Mutating a minibinder against a Vibrio Sce7726 family protein

The target is a Sce7726 family protein from Vibrio.

Target sequence: MSKSYNQNESDYKLLLIEHLLETSPNTPFATEVPFAFSKRRADLVIVETGCTHAIEIKSDVDNTYSLVEQLVDYQKSFNKVSVLISEKHIGILPNIPKNIGVLIYVNGKIRQRRKAKARRQLDKLIALDLLLTQDLSSLSTIKSNRVDMIKELAKKLTFSEVNELAYNSVSEKVIPVFTLFRKELGKKISAHDLEVLAMRTITAFL

Starting minibinder: MTPKEKFKRIVENAQKILRESMREKKLSKKQWEEHEQGIEDLEKLRNTVQATDDLKIYKEVLTMVFQILYRALR

This is the structural model for those sequences.
């Protein structure tokens, strides 16, 4: 009897959330996190001590044709990047850059195949977009245009300073979302619980 | 549990988060005032959830809960 591979991205997201709650119960995360001038949305972002970690999901029903390009875009904004793949996609592992973490769903469980390596230097222009306009405005001498504020700050700030600002901005958005999610969490994760985690529902901050 | 009951509890839990923060952290006068204002704003929001069955409003409620928590806790 051949195994059927029919679980979608929503199924994998729930499995990943359950895995994280089991293995790292106090480490905050949120889902559907906008980045790169809102042209991209990260499936899940974890706030580790001093480090952001984004995870891309490739479920049973997804293709992987553009995966490396997606992962490169993630690396511009986040310190660690991982991919959660279906076991049907194991053959792509040699194509995934070695610094990218790999999680594999197999036999009903998520297994860590490879740890992500942290990068200290983000893309300054892309990473500064993680800040709210009001925070950019408070740091910039330019007050009239968000893109121009980001360009000015990218010239003025070191990679270390941009990394700290990006981390703080992601942290400040993710931690309240996760705290609220955990406060009401029962034995089962409901559809409403998932809405609390999804950053796309908080568009007033973008 | 109904959607109304769930969102009412989400608002109530946000109030609990702010009260726990006031109890557990050393807050400046400004931070303390923002927490108190947040709790008051959440009470008004709780009343809004109680007064309606419109599911479209619950998305707006969730956004407002997050904004209140974000401002107070950052």
């Amino acid at each position: 009897m051949s195994k059927s591979y029919n679980q979608n991205e929503s199924d994998y997201k729930l499995l990943l959330i359950e895995h994280l709650l089991e293995t790292s119960p106090n480490t905050p995360f949120a889902t559907e996190v906008p980045f790169a001038f809102s042209k991209r949305r990260a499936d899940l972002v974890i706030v580790e001590t001093g480090c952001t970690h984004a995870i891309e999901i490739k479920s049973d029903v997804d293709n992987t044709y553009s995966l490396v390009e997606q992962l490169v875009d993630y690396q511009k904004s986040f310190n660690k990047v991982s991919v959660l793949i279906s076991e049907k996609h194991i053959g792509i592992l040699p194509n995934i850059p070695k610094n990218i973490g790999v999680l594999i769903y197999v036999n009903g469980k998520i297994r860590q195949r490879r740890k992500a390596k942290a990068r200290r230097q983000l893309d300054k222009l892309i990473a500064l977009d993680l800040l709210l306009t009001q925070d950019l405005s408070s740091l910039s001498t330019i007050k009239s245009n968000r893109v121009d504020m980001i360009k000015e700050l990218a010239k003025k700030l070191t990679f270390s300073e941009v990394n700290e600002l990006a981390y703080n901005s992601v942290s400040e958005k993710v931690i309240p979302v996760f705290t609220l999610f955990r406060k009401e969490l029962g034995k089962k994760i409901s559809a409403h619980d998932l809405e609390v985690l999804a950053m796309r529902t908080i568009t007033a901050f973008l | 549990m109904t959607p109304k009951e769930k969102f009412k509890r989400i608002v109530e839990n946000a109030q609990k988060i702010l009260r726990e923060s006031m109890r557990e952290k050393k807050l400046s006068k400004k931070q303390w005032e923002e927490h108190e204002q947040g709790i008051e704003d959440l009470e008004k929001l709780r009343n809004t959830v109680q007064a309606t069955d419109d599911l479209k409003i619950y998305k707006e409620v969730l956004t407002m809960v997050f904004q209140i928590l974000y401002r107070a806790l950052r």

Every structure and change in binding described here is a computed prediction, not a measurement.

(1) The first mutant changes Ile10 to Leu in helix 1 of the binder, where isoleucine rests against target Leu180. The mutation is predicted to improve binding greatly, and this design becomes the running best. Leu10 keeps that contact and also reaches target Glu184, while binder Leu73 meets target Pro176. Leucine branches farther from the backbone, which probably puts its bulk within better reach of the target helix.

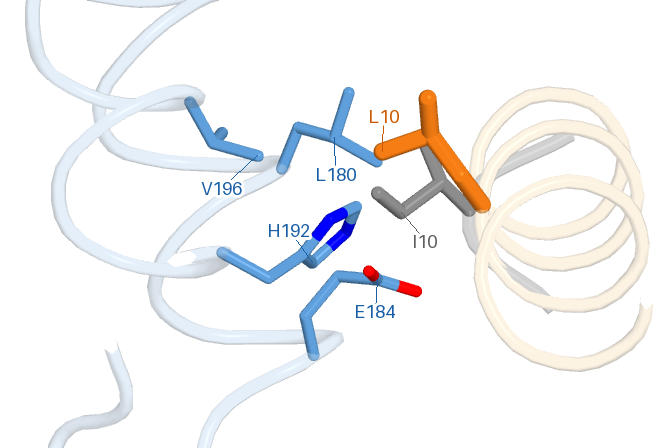
Ile10 to Leu, with the old side chain in gray, the new one in orange, and target Leu180, Glu184, His192 and Val196 in blue. Here and below, any dashes link polar atoms that lie close in one sampled model; the text follows the consensus of the predictions, so the two can differ.

(2) Two binder aromatics change together, Phe7 to Tyr in helix 1 and Phe66 to Trp in helix 3. Phe7 touches target His192, and Phe66 lies among target Val177, Leu180, Val196 and Ile202. The mutant ranks higher, and both mutations are carried forward. Tyr7 stays on His192. Trp66 contacts target Lys173, Val177, Ile202 and Phe205 and hydrogen-bonds to the Lys173 backbone, though binder Leu73 leaves Pro176. The indole's hydrogen bond may help, but neither mutation is tested alone.

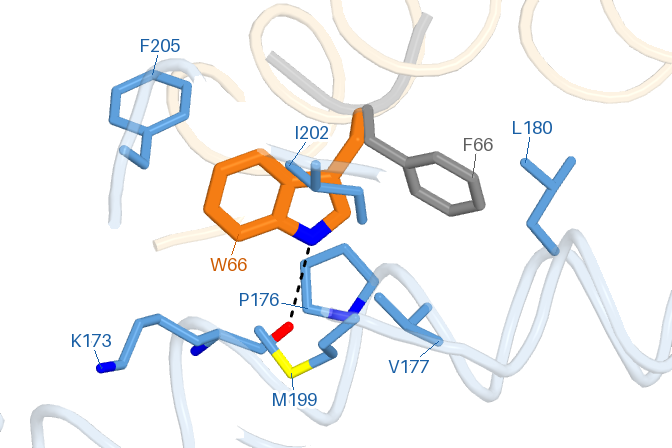
Phe66 to Trp, near target Lys173, Val177, Ile202 and Phe205.

(3) Lys16 to Glu reverses a charge in binder helix 1, where the lysine only grazes target Lys183. Predicted binding is essentially unchanged, and the running best stands. Glu16 lies against Lys183, and binder Lys59 picks up target Glu195. The opposite charges at Glu16 and Lys183 form no salt bridge in the model, which may be why little is gained.

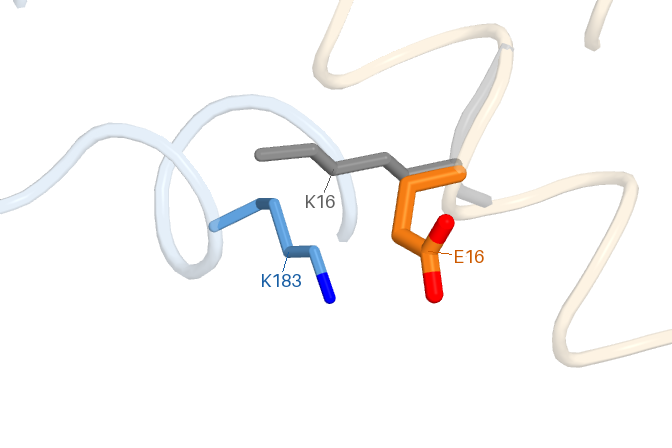
Lys16 to Glu, beside target Lys183.

(4) This mutant combines Trp66 to Phe with Leu69 to Ile in binder helix 3. Trp66 spans target Lys173, Val177, Ile202 and Phe205, while Leu69 touches target Leu180. It ranks lower and is set aside. Phe66 retains only Val177 and Ile202 and cannot donate the hydrogen bond, and Ile69 shifts from Leu180 to target Pro176. Either loss could be responsible.

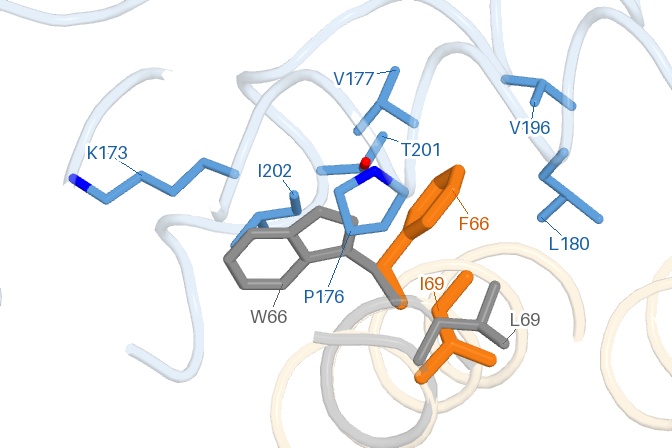
Trp66 to Phe and Leu69 to Ile, near target Lys173, Pro176, Val177, Leu180 and Ile202.

(5) In binder helix 1, Ala14 to Leu is paired with Lys16 to Tyr. The old residues make only glancing contact with target Leu180 and Lys183, respectively. The pair is predicted to destabilize the complex severely and is dropped. The binder cannot be placed reliably, so there are no new contacts to interpret. Crowding by the larger side chains is one untested possibility.

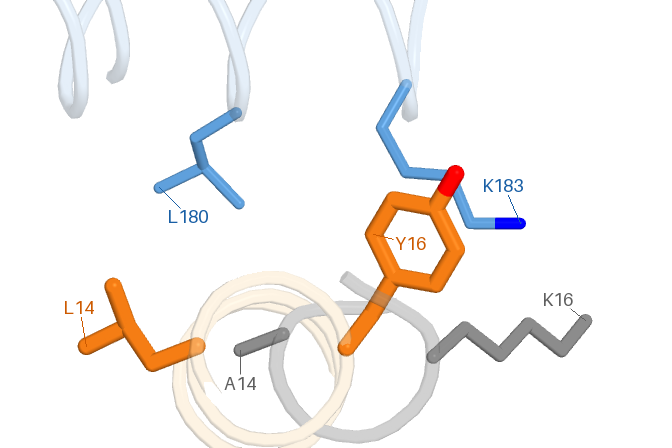
Ala14 to Leu and Lys16 to Tyr, with target Leu180 and Lys183.

(6) Leu69 to Tyr puts an aromatic ring where the binder's leucine meets target Leu180. The mutant ranks far lower, so Leu69 stays. Tyr69 touches target Pro176 and Leu180 and hydrogen-bonds to the Pro176 backbone. Among other shifts, binder Trp66 loses its packing against target Lys173, as does binder Arg74 against target Glu172. The ring may be too bulky to fit without disturbing its neighbors, a cost that a new hydrogen bond need not repay.

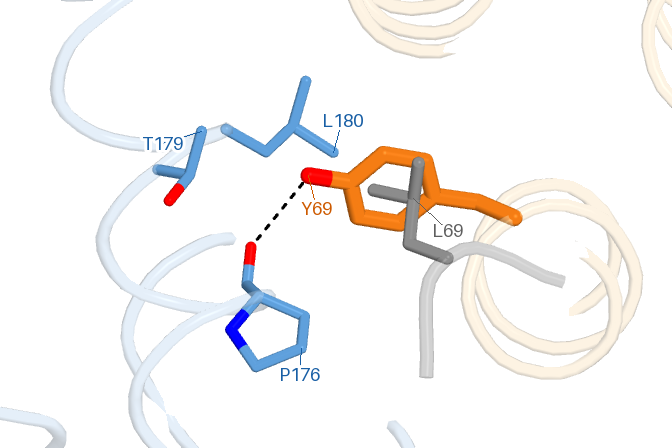
Leu69 to Tyr, beside target Pro176, Thr179 and Leu180.

(7) Leu10 to Val shortens the binder side chain that lies across target Leu180 and Glu184. This is predicted to impair binding, and leucine is retained. Val10 reaches only Leu180. Binder Arg9 and Asn13 settle against Glu184, but Asn13 loses its hydrogen bond there. Valine and isoleucine both branch at the beta carbon and both miss Glu184, suggesting that shape matters here as well as hydrophobicity.

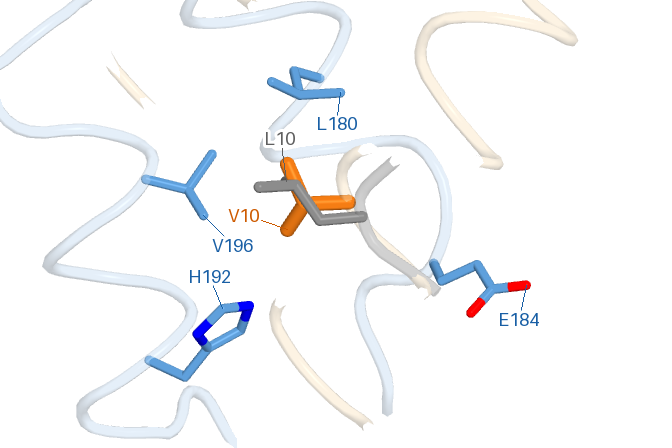
Leu10 to Val, with target Leu180, Glu184, His192 and Val196.

(8) Asn13 to Glu and Thr63 to Tyr alter binder helices 1 and 3. Asn13 touches target Lys183 and hydrogen-bonds to Glu184; Thr63 touches target Ile202 and hydrogen-bonds to the Thr201 backbone. The mutant ranks much lower and is discarded. Both hydrogen bonds vanish, although Tyr63 spreads over target Ile202, Phe205 and Leu206, and binder Trp66 leaves target Val177. Glu13 also sits against the like-charged Glu184. Repulsion and lost bonds plausibly outweigh the added packing, but the mutations' effects cannot be separated.

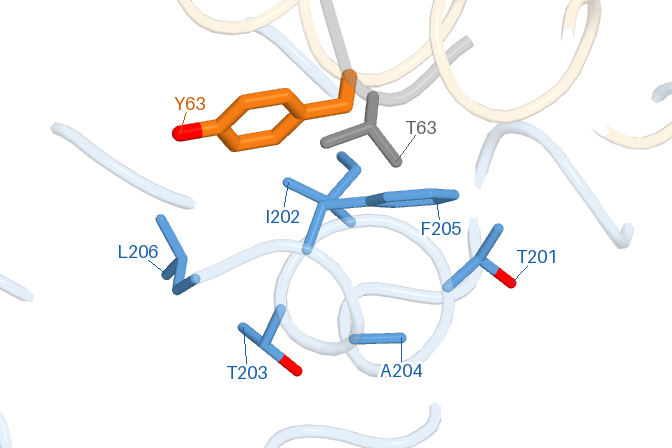
Thr63 to Tyr, along the target segment from Thr201 to Leu206.

(9) Next, Asn13 to His accompanies Trp66 to Val. The binder's asparagine hydrogen-bonds to target Glu184, and its tryptophan contacts target Lys173, Val177, Ile202 and Phe205. The ranking hardly moves, and neither mutation is adopted. His13 preserves the bond to Glu184 and packs against both it and target Lys183, whereas Val66 touches only Val177. Either the large ring is dispensable or histidine compensates for its removal.

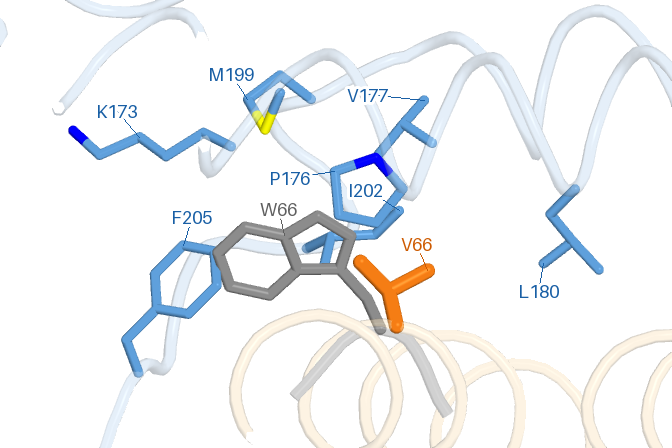
Trp66 to Val, near target Lys173, Val177, Ile202 and Phe205.

(10) Ile17 to Trp and Leu69 to Met change binder residues that share target Leu180, with Ile17 also touching target Thr179 and Lys183 from helix 1. The combination is predicted to impair binding greatly and is not kept. No dependable model of the complex emerges, so contacts cannot explain the result. Tryptophan may overfill the space, though methionine could also contribute.

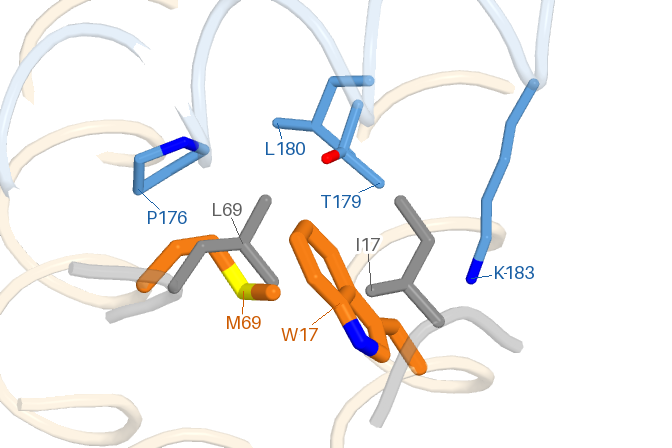
Ile17 to Trp and Leu69 to Met, with target Pro176, Thr179, Leu180 and Lys183.

(11) Leu62 to Asn makes a position in binder helix 3 polar, where leucine just brushes target Glu195 and Thr201. The mutant ranks far below the running best, which keeps Leu62. Asn62 has similarly faint contact with target Glu195 and Val196, so the contacts reveal little. Leucine may shield the interface from water or support the binder's own fold, since asparagine is a poorer helix former.

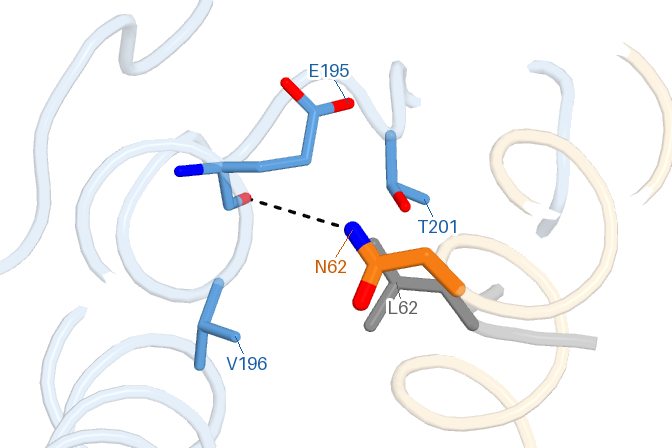
Leu62 to Asn, beside target Glu195, Val196 and Thr201.

(12) This mutant carries Arg9 to Gln, Ile17 to Met and Trp66 to Lys. In binder helix 1, Arg9 skims target Glu184 and Ile17 covers target Thr179, Leu180 and Lys183, while in helix 3 Trp66 bonds to the backbone of target Lys173. Predicted binding stays about level, leaving the running best in place. Gln9 remains peripheral, and Met17 adds target Pro176. Lys66 lies against target Val177, Val196 and Ile202 and hydrogen-bonds to the backbone of Glu195, Val196 and Ala198. Its hydrocarbon stem and charged tip may together substitute for the indole.

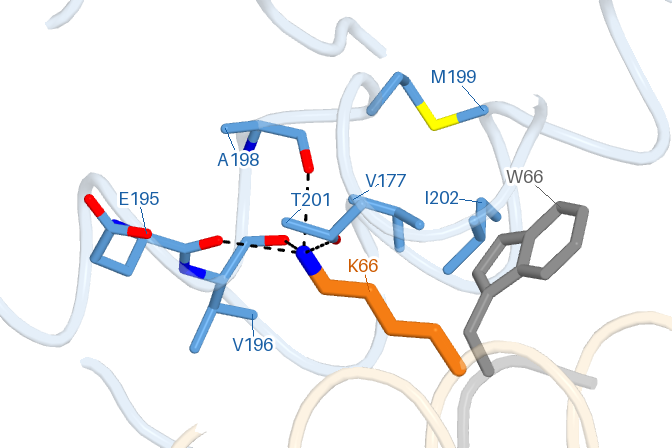
Trp66 to Lys, among target Val177, Glu195, Val196, Ala198 and Ile202.

(13) Lys6 to Gly and Lys16 to Ile remove positive charges from binder helix 1. Lys6 leans on target His192, and Lys16 lightly touches target Lys183. The mutations are predicted to destabilize the complex strongly and are left behind. Gly6 scarcely reaches the target, Ile16 remains marginal, and binder Asn13 loses its hydrogen bond to target Glu184. Lost His192 packing and glycine's tendency to loosen helices are plausible causes, although Ile16 may share the blame.

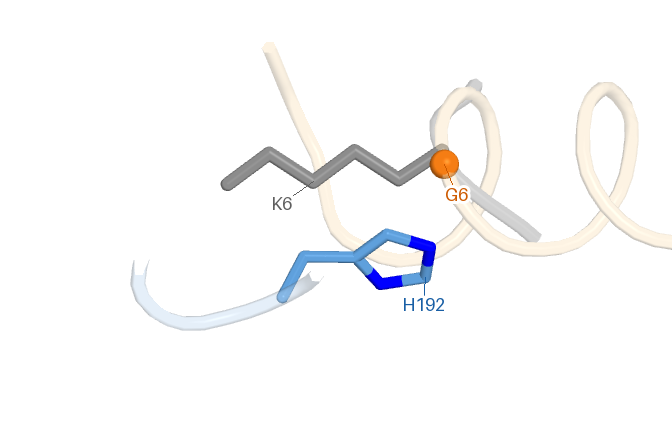
Lys6 to Gly, beside target His192.

(14) Lys6 to Arg, Trp66 to Lys and Tyr70 to Ile come together. Binder Lys6 touches target His192, Trp66 bonds to the backbone of target Lys173, and Tyr70, in helix 3, contacts target Leu132, Glu172 and Lys173. The mutant ranks higher and becomes the running best. Arg6 keeps His192, while Lys66 touches target Val177 and again bonds to the backbone of Glu195, Val196 and Ala198. Ile70 meets target Lys173, Pro176 and Leu206, and binder Thr63 and Gln67 gain contacts with target Thr201 and Leu206, respectively. A closer fit to the target's C-terminal loop may explain the gain, but no single mutation can be credited.

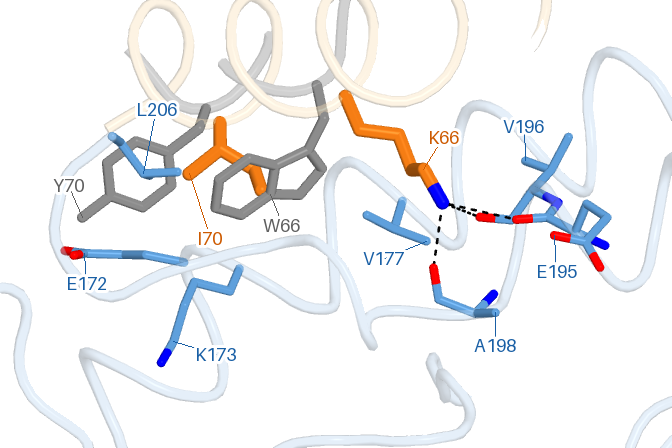
Trp66 to Lys and Tyr70 to Ile, near target Lys173, Val177, Glu195, Val196, Ala198 and Leu206.

(15) Arg6 to Thr, Ile70 to Asp and Leu73 to Val alter both contacting helices of the binder. In the running best, Arg6 touches target His192, Ile70 touches target Lys173, Pro176 and Leu206, and Leu73 also rests on Pro176. The mutant ranks far lower and is rejected. Its placement is too uncertain to assign contacts. A carboxylate facing nonpolar Pro176 and Leu206 could be costly, as could the shorter side chains at binder positions 6 and 73.

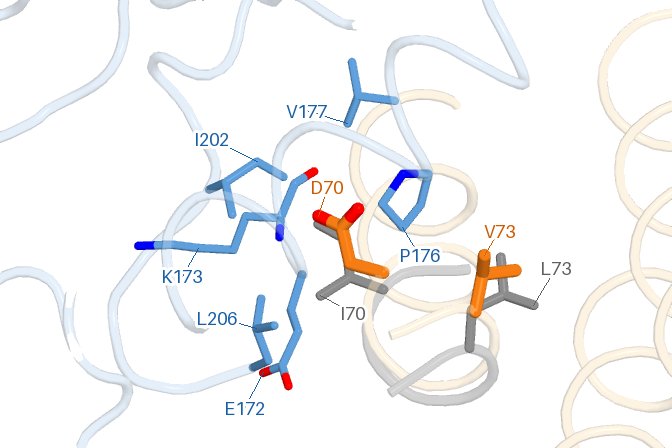
Ile70 to Asp and Leu73 to Val, overlaid on the earlier design's pose near target Lys173, Pro176 and Leu206.

The best design overall is mutant 14, which ranks far higher than the start. Relative to that sequence, it carries Lys6 to Arg, Phe7 to Tyr, Ile10 to Leu, Phe66 to Lys and Tyr70 to Ile, and its interface is modelled with confidence.

Final minibinder: MTPKERYKRLVENAQKILRESMREKKLSKKQWEEHEQGIEDLEKLRNTVQATDDLKIYKEVLTMVKQILIRALR

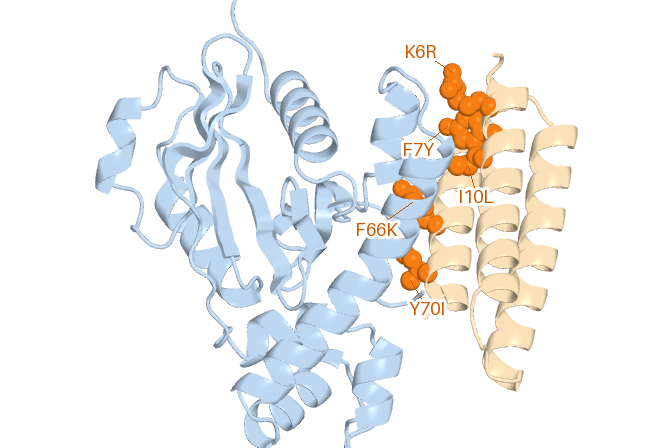
The whole final complex, with the target in pale blue, the binder in pale orange and side chains that differ from the start as orange spheres.

The predictions favor a binder that surrounds target Leu180 with medium-sized aliphatic side chains at positions 10, 17 and 69, with the clearest evidence for leucine at 10. Nearby, the best design places Arg6 and Tyr7 against target His192, a hydrogen-bond donor at 13 facing target Glu184, and Glu20 in a salt bridge with target Lys183.

Along binder helix 3, the predictions favor leucine at 62, and the best design has Thr63 bonded to target Thr201, nonpolar residues at 70 and 73 over target Pro176, and Arg74 paired with target Asp135 and Glu172. Position 66 accommodates tryptophan or lysine, each combining contact with target Val177 and hydrogen bonding to the target backbone.

The single mutants argue against beta-branched residues at 10, asparagine at 62 and tyrosine at 69. Less certainly, because they appear only in combinations, the predictions also disfavor glycine at 6, added bulk at 14 or 63, tryptophan at 17, and acidic side chains at 13 or 70.